Scientist: What surface does this 69-residue minibinder cover on its target, the tRNA threonylcarbamoyladenosine biosynthesis protein TsaE from Actinomycetota?

The target sequence is: MNIKISTSNSAETKALGAKLGKLLKAGDCVLLDGELGAGKTTFTQGIASALKIKGDVTSPTFVIAREHKSLSSGPDLVHVDAYRLNTLAEISHLDLVTNIEKAILVVEWGKGLVNDLVAEPIHIKIDHDLNNEFKRDFDISASDSIIKALS

The starting binder is: MKELIKFLLKHSKKFSKKDREEMGKYGEEMDKNLKDKKKVLKLVKKFRKKFGKRAQAIAVIIVLIIENN

Modelled complex:
Amino acid sequence: MNIKISTSNSAETKALGAKLGKLLKAGDCVLLDGELGAGKTTFTQGIASALKIKGDVTSPTFVIAREHKSLSSGPDLVHVDAYRLNTLAEISHLDLVTNIEKAILVVEWGKGLVNDLVAEPIHIKIDHDLNNEFKRDFDISASDSIIKALS
Amino acid sequence: MKELIKFLLKHSKKFSKKDREEMGKYGEEMDKNLKDKKKVLKLVKKFRKKFGKRAQAIAVIIVLIIENN
Repeated sequence: MNIKISTSNSAETKALGAKLGKLLKAGDCVLLDGELGAGKTTFTQGIASALKIKGDVTSPTFVIAREHKSLSSGPDLVHVDAYRLNTLAEISHLDLVTNIEKAILVVEWGKGLVNDLVAEPIHIKIDHDLNNEFKRDFDISASDSIIKALS
Repeated sequence: MKELIKFLLKHSKKFSKKDREEMGKYGEEMDKNLKDKKKVLKLVKKFRKKFGKRAQAIAVIIVLIIENN
């Protein structure tokens, strides 16, 4: 269950993230795959805006996991950079105050073995276009209801 | 792994004390086998299946740590 969507700039990428964010429910897991600079953080900023998350969402490149509290009664956001998640000690230094089982988990660099653990995985591959550096190509795999809502 | 599971469950309201103790035992078994990634991954899959979708985030984080080490 896949859809392919293209965006022409960061504003459109953020808007696509917001469109998905409105469809997310507590406990959902979004797996983002893409090269550095492909737009993973911009897309996540869109998700965060739809979830009405307090503050700025920035790349977790130097932070293993970052908790973002919702300003609404909706779920909080936990933003993880899988590429940087190396040791148990790094997790223990986080000050997580949210109920992680009810948060939206967004994982940058999420990969195949993780898909087997997620009941209804939302997998998003983001690619650059070699001929148009502002274009981003999204390959979104999700449930039928999410794909229909994004169409 | 036991301490990671305990940490991630710190604010959970959905798992009983019995469930938390059992989840901790999975963490202990993972800790005994940390150098055998295949065995730890099998334990994570059993953990995820046993405790359902609500354990999904914990299982994902464990696998990410294993794959990056």

Colleague: A largely hydrophobic patch, running from target L85, L88 and I91 across I100 to L113, V114 and L117, with acidic E101 and D116 alongside. All structures and binding effects here come from evaluating computed interfaces, and none is measured.

Scientist: Judge the variant with binder swaps V44M, R54K and E67I. V44 rests on target L117, R54 grazes E101, and E67 lies against L113. Does binding drop?

Colleague: No, it is predicted to hold steady, so the starting design remains the current lead. M44 only brushes target L117, K54 settles against E101, and I67 keeps L113. The same partners remain, which may explain the tie.

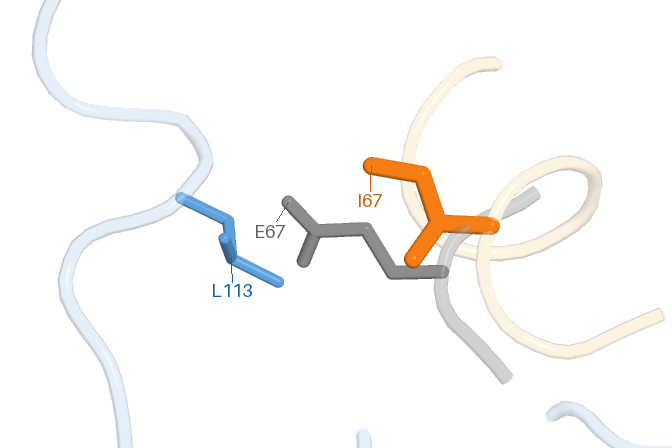
E67I beside target L113, with the old side chain gray, the new one orange and target residues blue. Throughout, dashed lines are the polar contacts of just the one model drawn; the description keeps to bonds found in a majority of the models.

Scientist: In binder helix 3, L41 touches target L113 and V44 touches L117. Do L41H and V44A reduce affinity?

Colleague: No, predicted affinity increases, and this becomes the current lead. H41 hydrogen-bonds to target D116, while A44 hardly reaches L117, which binder K45 now contacts. A polar partner plausibly suits the aspartate, though neither swap is tested alone.

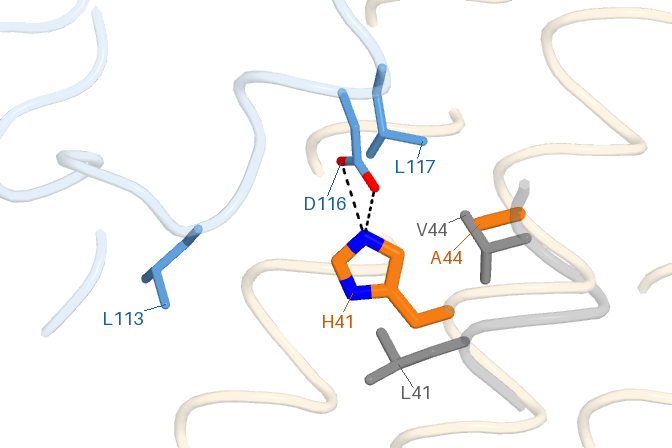
L41H and V44A near target L113, D116 and L117.

Scientist: Binder H11, in helix 1, sits on target V97, and terminal N69 hydrogen-bonds to the N86 backbone. Would H11L with N69H be a gain or a loss?

Colleague: Neither one, by prediction, so neither is kept. L11 meets target L96 and I100, and H69 bonds to the N86 and T87 backbones. Losing the bond from binder S12 to target E101 may offset those additions.

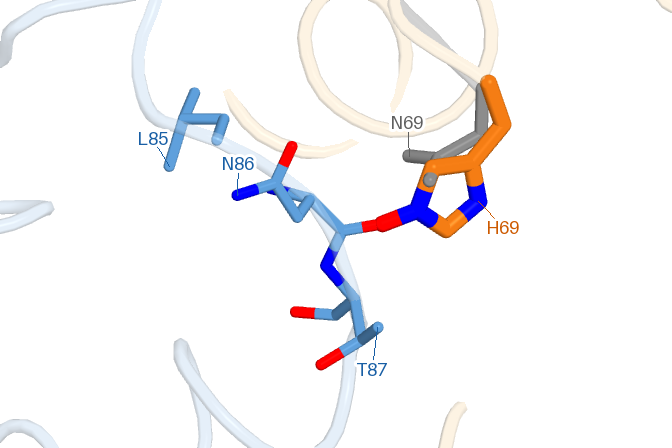
N69H near target L85, N86 and T87.

Scientist: Binder S12 bonds to target E101, and A57, in helix 4, skims I100 and L105. Up, down or flat: how do S12Y and A57F affect binding?

Colleague: Down, in the prediction. Y12 lies on target I100, and F57 reaches V78, L96, I100 and L105. But the serine's bond disappears, as does the salt bridge from binder K53 to target D28, so the extra bulk may disturb surrounding contacts.

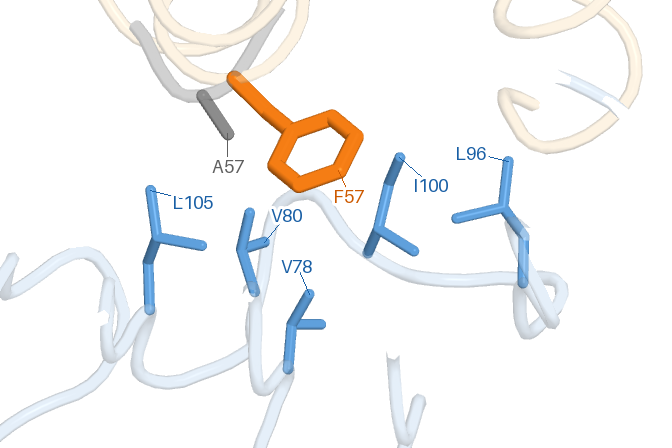
A57F among target V78, V80, L96, I100 and L105.

Scientist: Binder H11 touches target V97, and V63, in helix 4, touches V114 and L117. Do H11Q and V63W make a better or a worse binder?

Colleague: A better binder, as modelled, and both join the current lead. Q11 contacts target L96, while W63 spans L113, V114 and L117. The broad indole probably covers this hydrophobic cluster more fully than valine, although Q11 may contribute.

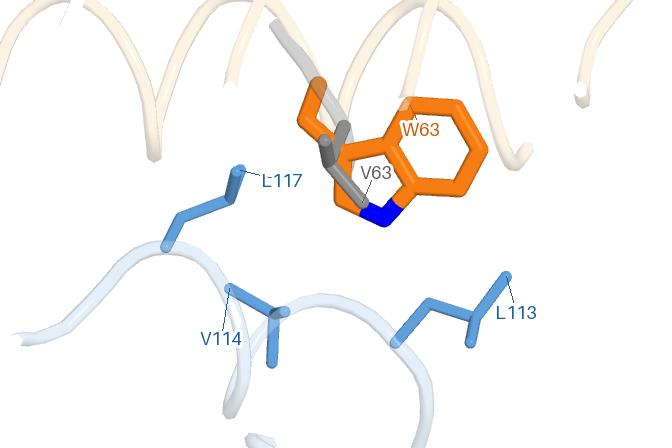
V63W beside target L113, V114 and L117.

Scientist: Binder F7, in helix 1, nestles against target I91, L94 and L96, while E67 now just grazes L113. After F7L and E67Q, is binding more or less avid?

Colleague: Far less avid, the prediction says. L7 touches target I91 and S92, Q67 has no lasting partner, and binder Q11 leaves target L96. Uncovering L94 and L96 may be costly in this pose.

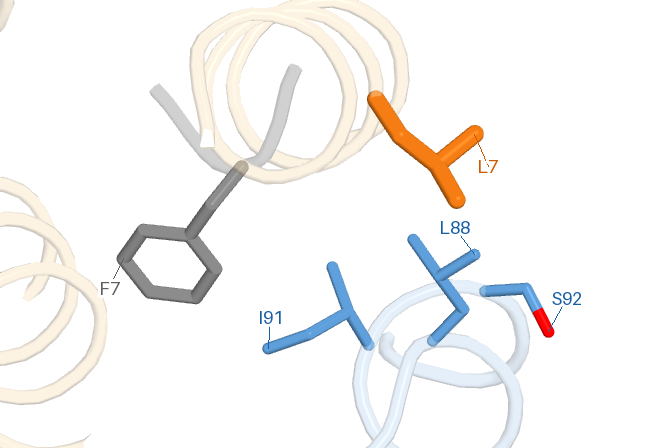
F7L near target L88, I91 and S92, with the old binder laid onto the new pose.

Scientist: Judge H41L with V60Q. Binder H41 bonds to the target's L113 backbone and touches D116, and V60, in helix 4, rests on V114. Does binding drop?

Colleague: Yes, predicted binding drops sharply, and no reliable pose emerges. Burying a polar amide among hydrophobic residues could be costly, as could losing the histidine's bond.

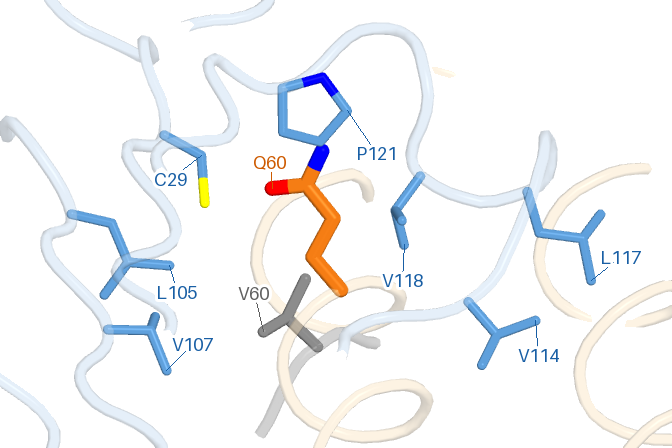
V60Q among target L105, V107, V114, L117 and V118.

Scientist: Binder E3 touches target S92, while N68, ending helix 4, bonds to the A82 backbone and touches L85. Do E3I and N68L reduce affinity?

Colleague: Yes, computed affinity falls steeply, and the binder's placement becomes uncertain. Leucine's side chain cannot make the asparagine's bond, but there are no dependable contacts to confirm that explanation.

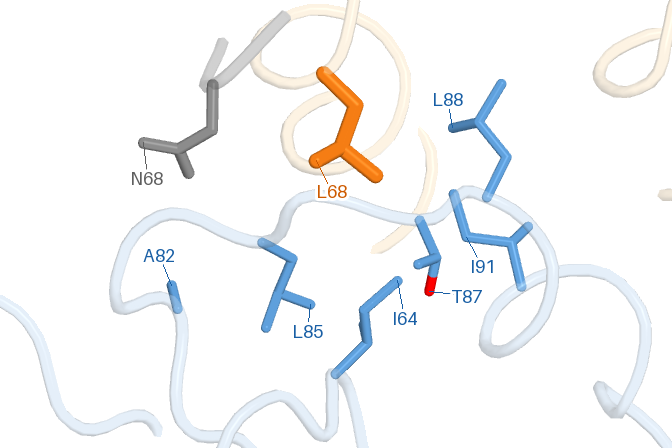
N68L near target A82, L85, T87 and L88.

Scientist: Binder Q11 lies against target L96, and V60 against V114. Would Q11K with V60L be a gain or a loss?

Colleague: A large predicted loss, without a trustworthy pose. Leucine keeps position 60 hydrophobic but lengthens it, as glutamine does, so space may be tight there. The new charge at binder position 11 could also be responsible.

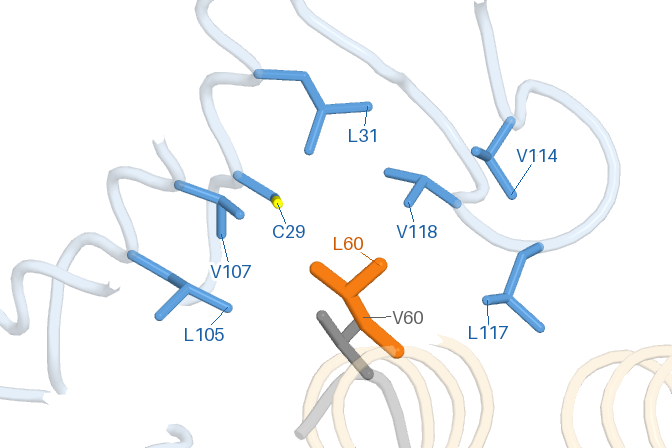
V60L among target C29, L31, L105, V107 and V114.

Scientist: Up, down or flat for F7L with H41I? Binder F7 covers target I91, L94 and L96, and H41 engages L113 and D116.

Colleague: Far down, as computed, with no convincing arrangement of the complex. Altering footholds on two helices at once may be too much, though their shares cannot be separated.

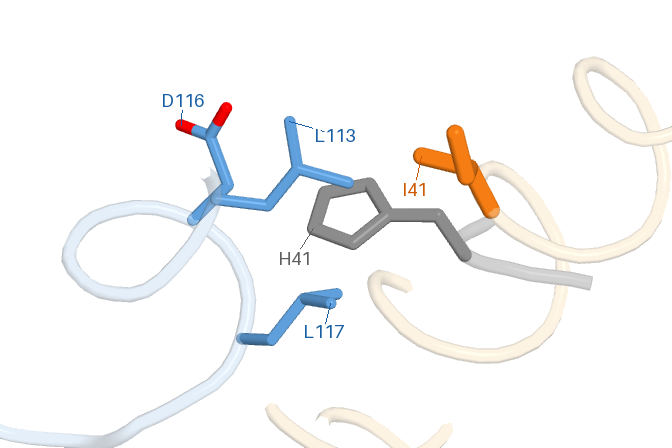
H41I beside target L113, D116 and L117.

Scientist: Binder loop residue K14 hydrogen-bonds to target N99, and H41 still engages L113 and D116. Do K14Q and H41W make a better or a worse binder?

Colleague: Neither; predicted binding stays comparable, and the current lead stands. Q14 meets target E101 and K102, while W41 covers L113, D116 and L117. Binder A44 and K45 lose their hold there, so the ring may simply replace their contacts.

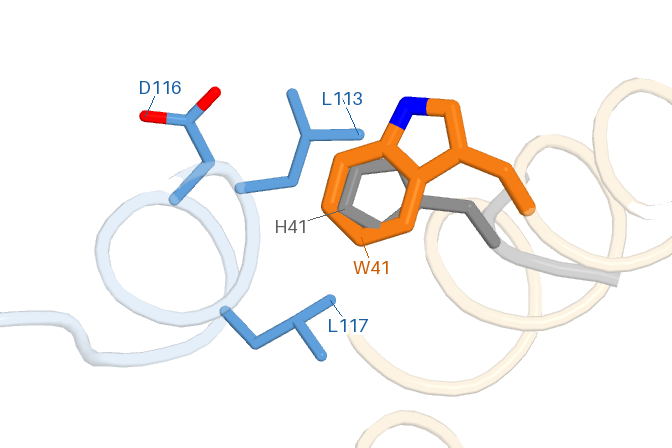
H41W beside target L113, D116 and L117.

Scientist: Binder K14 bonds to target N99, and K53, in another loop, touches G27. After K14L and K53I, is binding more or less avid?

Colleague: Much less avid, by prediction. L14 lies against target E101 and K102 without the N99 bond, and I53 scarcely reaches G27. Hydrophobic side chains probably suit these polar edges poorly.

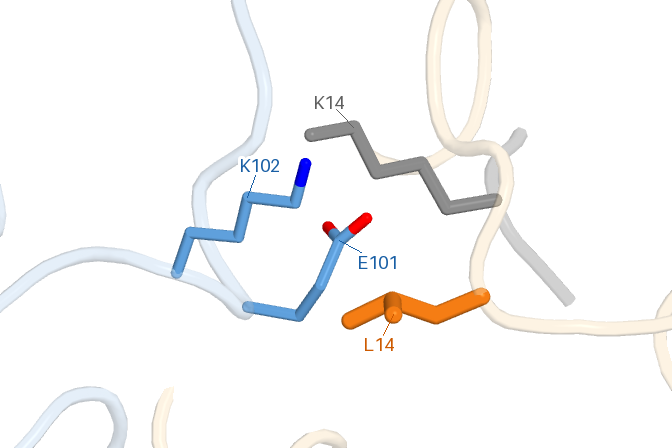
K14L near target E101 and K102, with the old binder laid onto the new pose.

Scientist: Judge H41K with I61F. Binder H41 contacts target L113 and D116, and I61, in helix 4, contacts V80. Does binding drop?

Colleague: No, it is expected to hold steady, and neither swap is kept. The pose shifts, with K41 on target D116 and F61 on I91 and L94. Binder K10 gains a salt bridge to target D95 while binder F7 loses I91, suggesting an even trade.

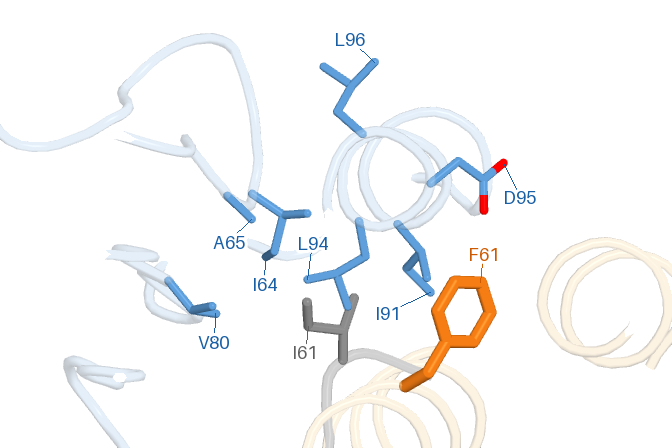
I61F among target V80, I91, L94, D95 and L96.

Scientist: Binder Q11 touches target L96, I58 has no consistent partner, and N68 bonds to the A82 backbone. Do Q11W, I58M and N68W reduce affinity?

Colleague: No, modelled affinity seems steady, leaving the current lead in place. In a shifted pose, W11 meets target L94 and D95, M58 brushes E101, and W68 covers L85, T87 and L88. Broader packing may compensate for the lost backbone bond.

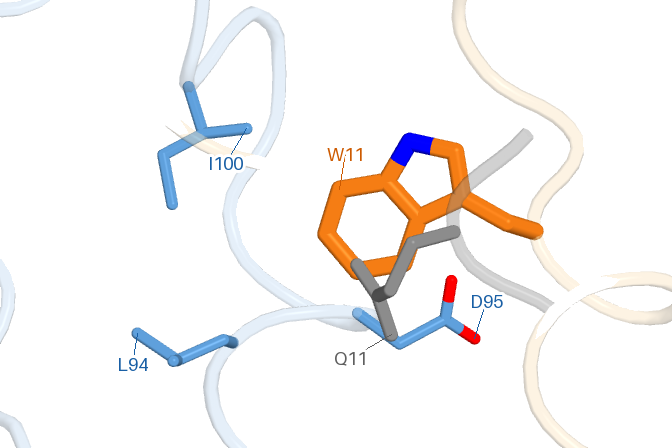
Q11W near target L94, D95 and I100, with the old binder laid onto the new pose.

Scientist: With binder Q11 on target L96, and H41 on L113 and D116, would Q11F plus H41L be a gain or a loss?

Colleague: A predicted loss. F11 contacts target V97 and I100, and L41 contacts L113 and L117. Histidine, tryptophan and lysine at position 41 all reach target D116, whereas leucine does not. That may matter, even though binder K45 now forms a salt bridge there.

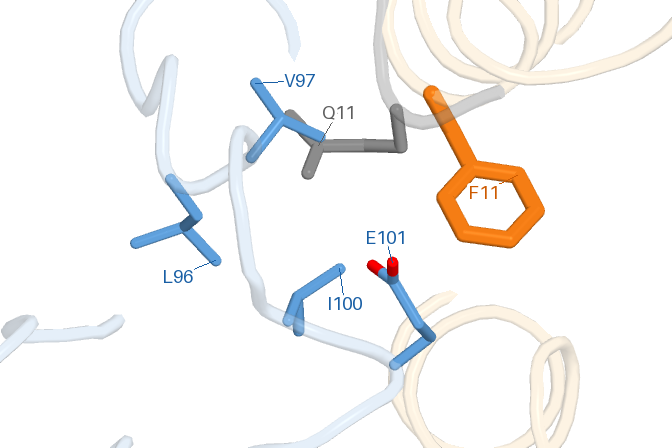
Q11F near target L96, V97, I100 and E101.

Scientist: Binder F7 covers target I91, L94 and L96, K10 grazes L94, and A57 rests on I100. Up, down or flat for F7L, K10E and A57G?

Colleague: Up, in the prediction, and all three enter the current lead. The pose shifts: L7 only skims target L94, E10 has no stable contact, and the G57 backbone bonds to E101. Binder Q11 also bonds to the target's I100 backbone. Glycine may allow a closer seating that makes the phenylalanine dispensable, but no swap is isolated.

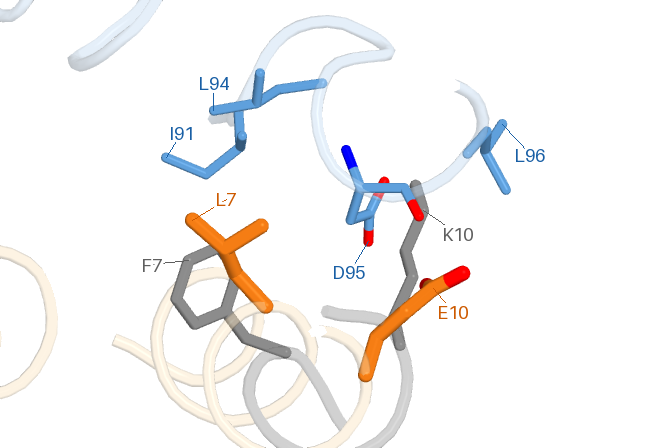
F7L and K10E near target I91, L94, D95 and L96.

Scientist: Binder R54 and A55, in the loop before helix 4, both lightly touch target E101. Do R54N and A55N make a better or a worse binder?

Colleague: A far worse binder, as computed, with no dependable pose. Such light contacts do not explain it, though loop shape or the positive charge near target E101 may matter.

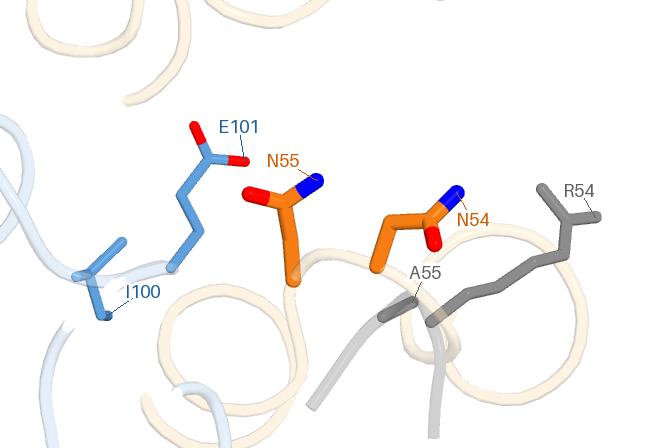
R54N and A55N near target I100 and E101.

Scientist: Binder L7 skims target L94, and the I58 backbone bonds to E101. After L7N and I58R, is binding more or less avid?

Colleague: Far less avid, as modelled. N7 finds no regular partner, while R58 forms a salt bridge with target E101 and bonds to the V97 backbone. The pose shifts and binder Q11 loses target I100, so the new pairing may displace more useful contacts.

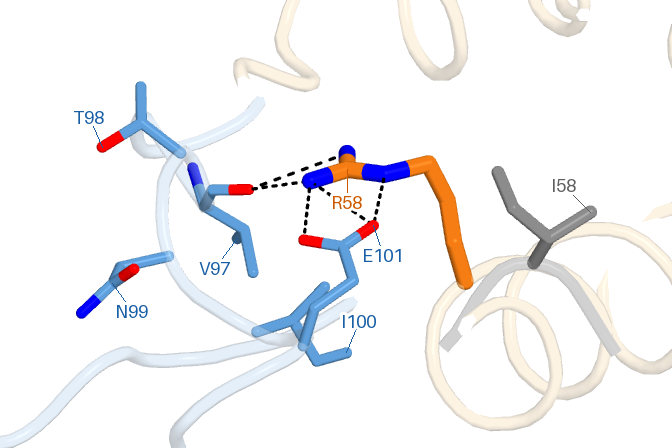
I58R beside target V97, T98, N99, I100 and E101.

Scientist: Judge L4A, K14R and A55G. Binder L4 rests on target I91, K14 bonds to N99 and touches E101, and A55 grazes E101. Does binding drop?

Colleague: Yes, predicted binding drops greatly. A4 just brushes target L88, G55 loses contact, and R14 trades N99 for an E101 salt bridge and a V97 backbone bond. Binder Q11 again loses target I100, which, with reduced packing at position 4, may outweigh the bridge.

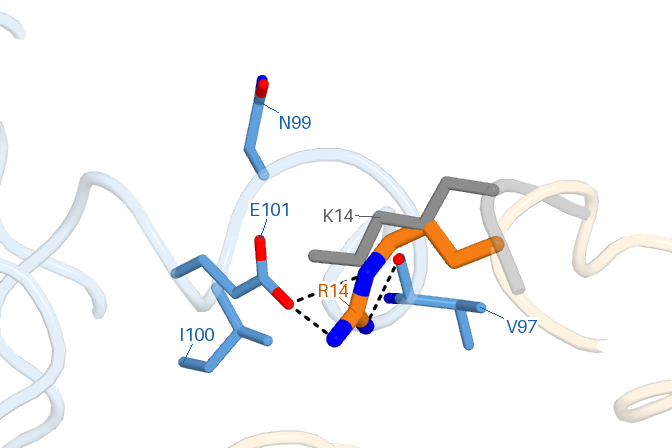
K14R near target V97, N99, I100 and E101.

Scientist: Which design comes out best overall?

Colleague: The one carrying F7L, K10E, H11Q, L41H, V44A, A57G and V63W. It is predicted to bind far better than the start, with a confidently modelled interface.

Its sequence is: MKELIKLLLEQSKKFSKKDREEMGKYGEEMDKNLKDKKKVHKLAKKFRKKFGKRAQGIAVIIWLIIENN

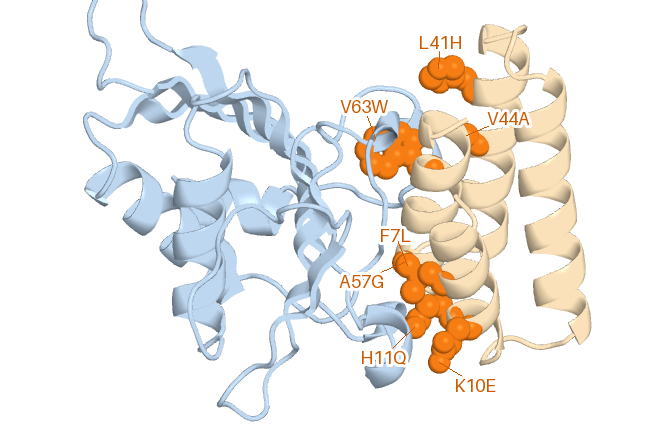
The whole final complex, with the target pale blue, the binder pale orange and side chains that differ from the start as orange spheres.

Scientist: So what does this target want from a binder?

Colleague: The predictions favor a hydrophobic face on binder helix 4: compact V60 on target V107, I61 on I100, a large aromatic W63 across A82, V107, L113 and V114, and L64 on V80 and L85.

Around that core they favor polar partners. Binder position 41 does best when it reaches target D116, as histidine does. Binder Q11 bonds to the target's T98 and I100 backbones, K14 bonds to N99, and K53 pairs with D28. With glycine at position 57, the backbone at the start of helix 4 meets target E101.

They disfavor longer side chains at binder position 60, bulk at 57, aliphatic residues at 41, hydrophobic replacements for K14 and K53, asparagines at 54 and 55, and salt bridges gained at the expense of Q11's contacts. Every swap comes with others, so these preferences are inferences, and they depend on context: F7L appears in two large predicted losses and also in the best design.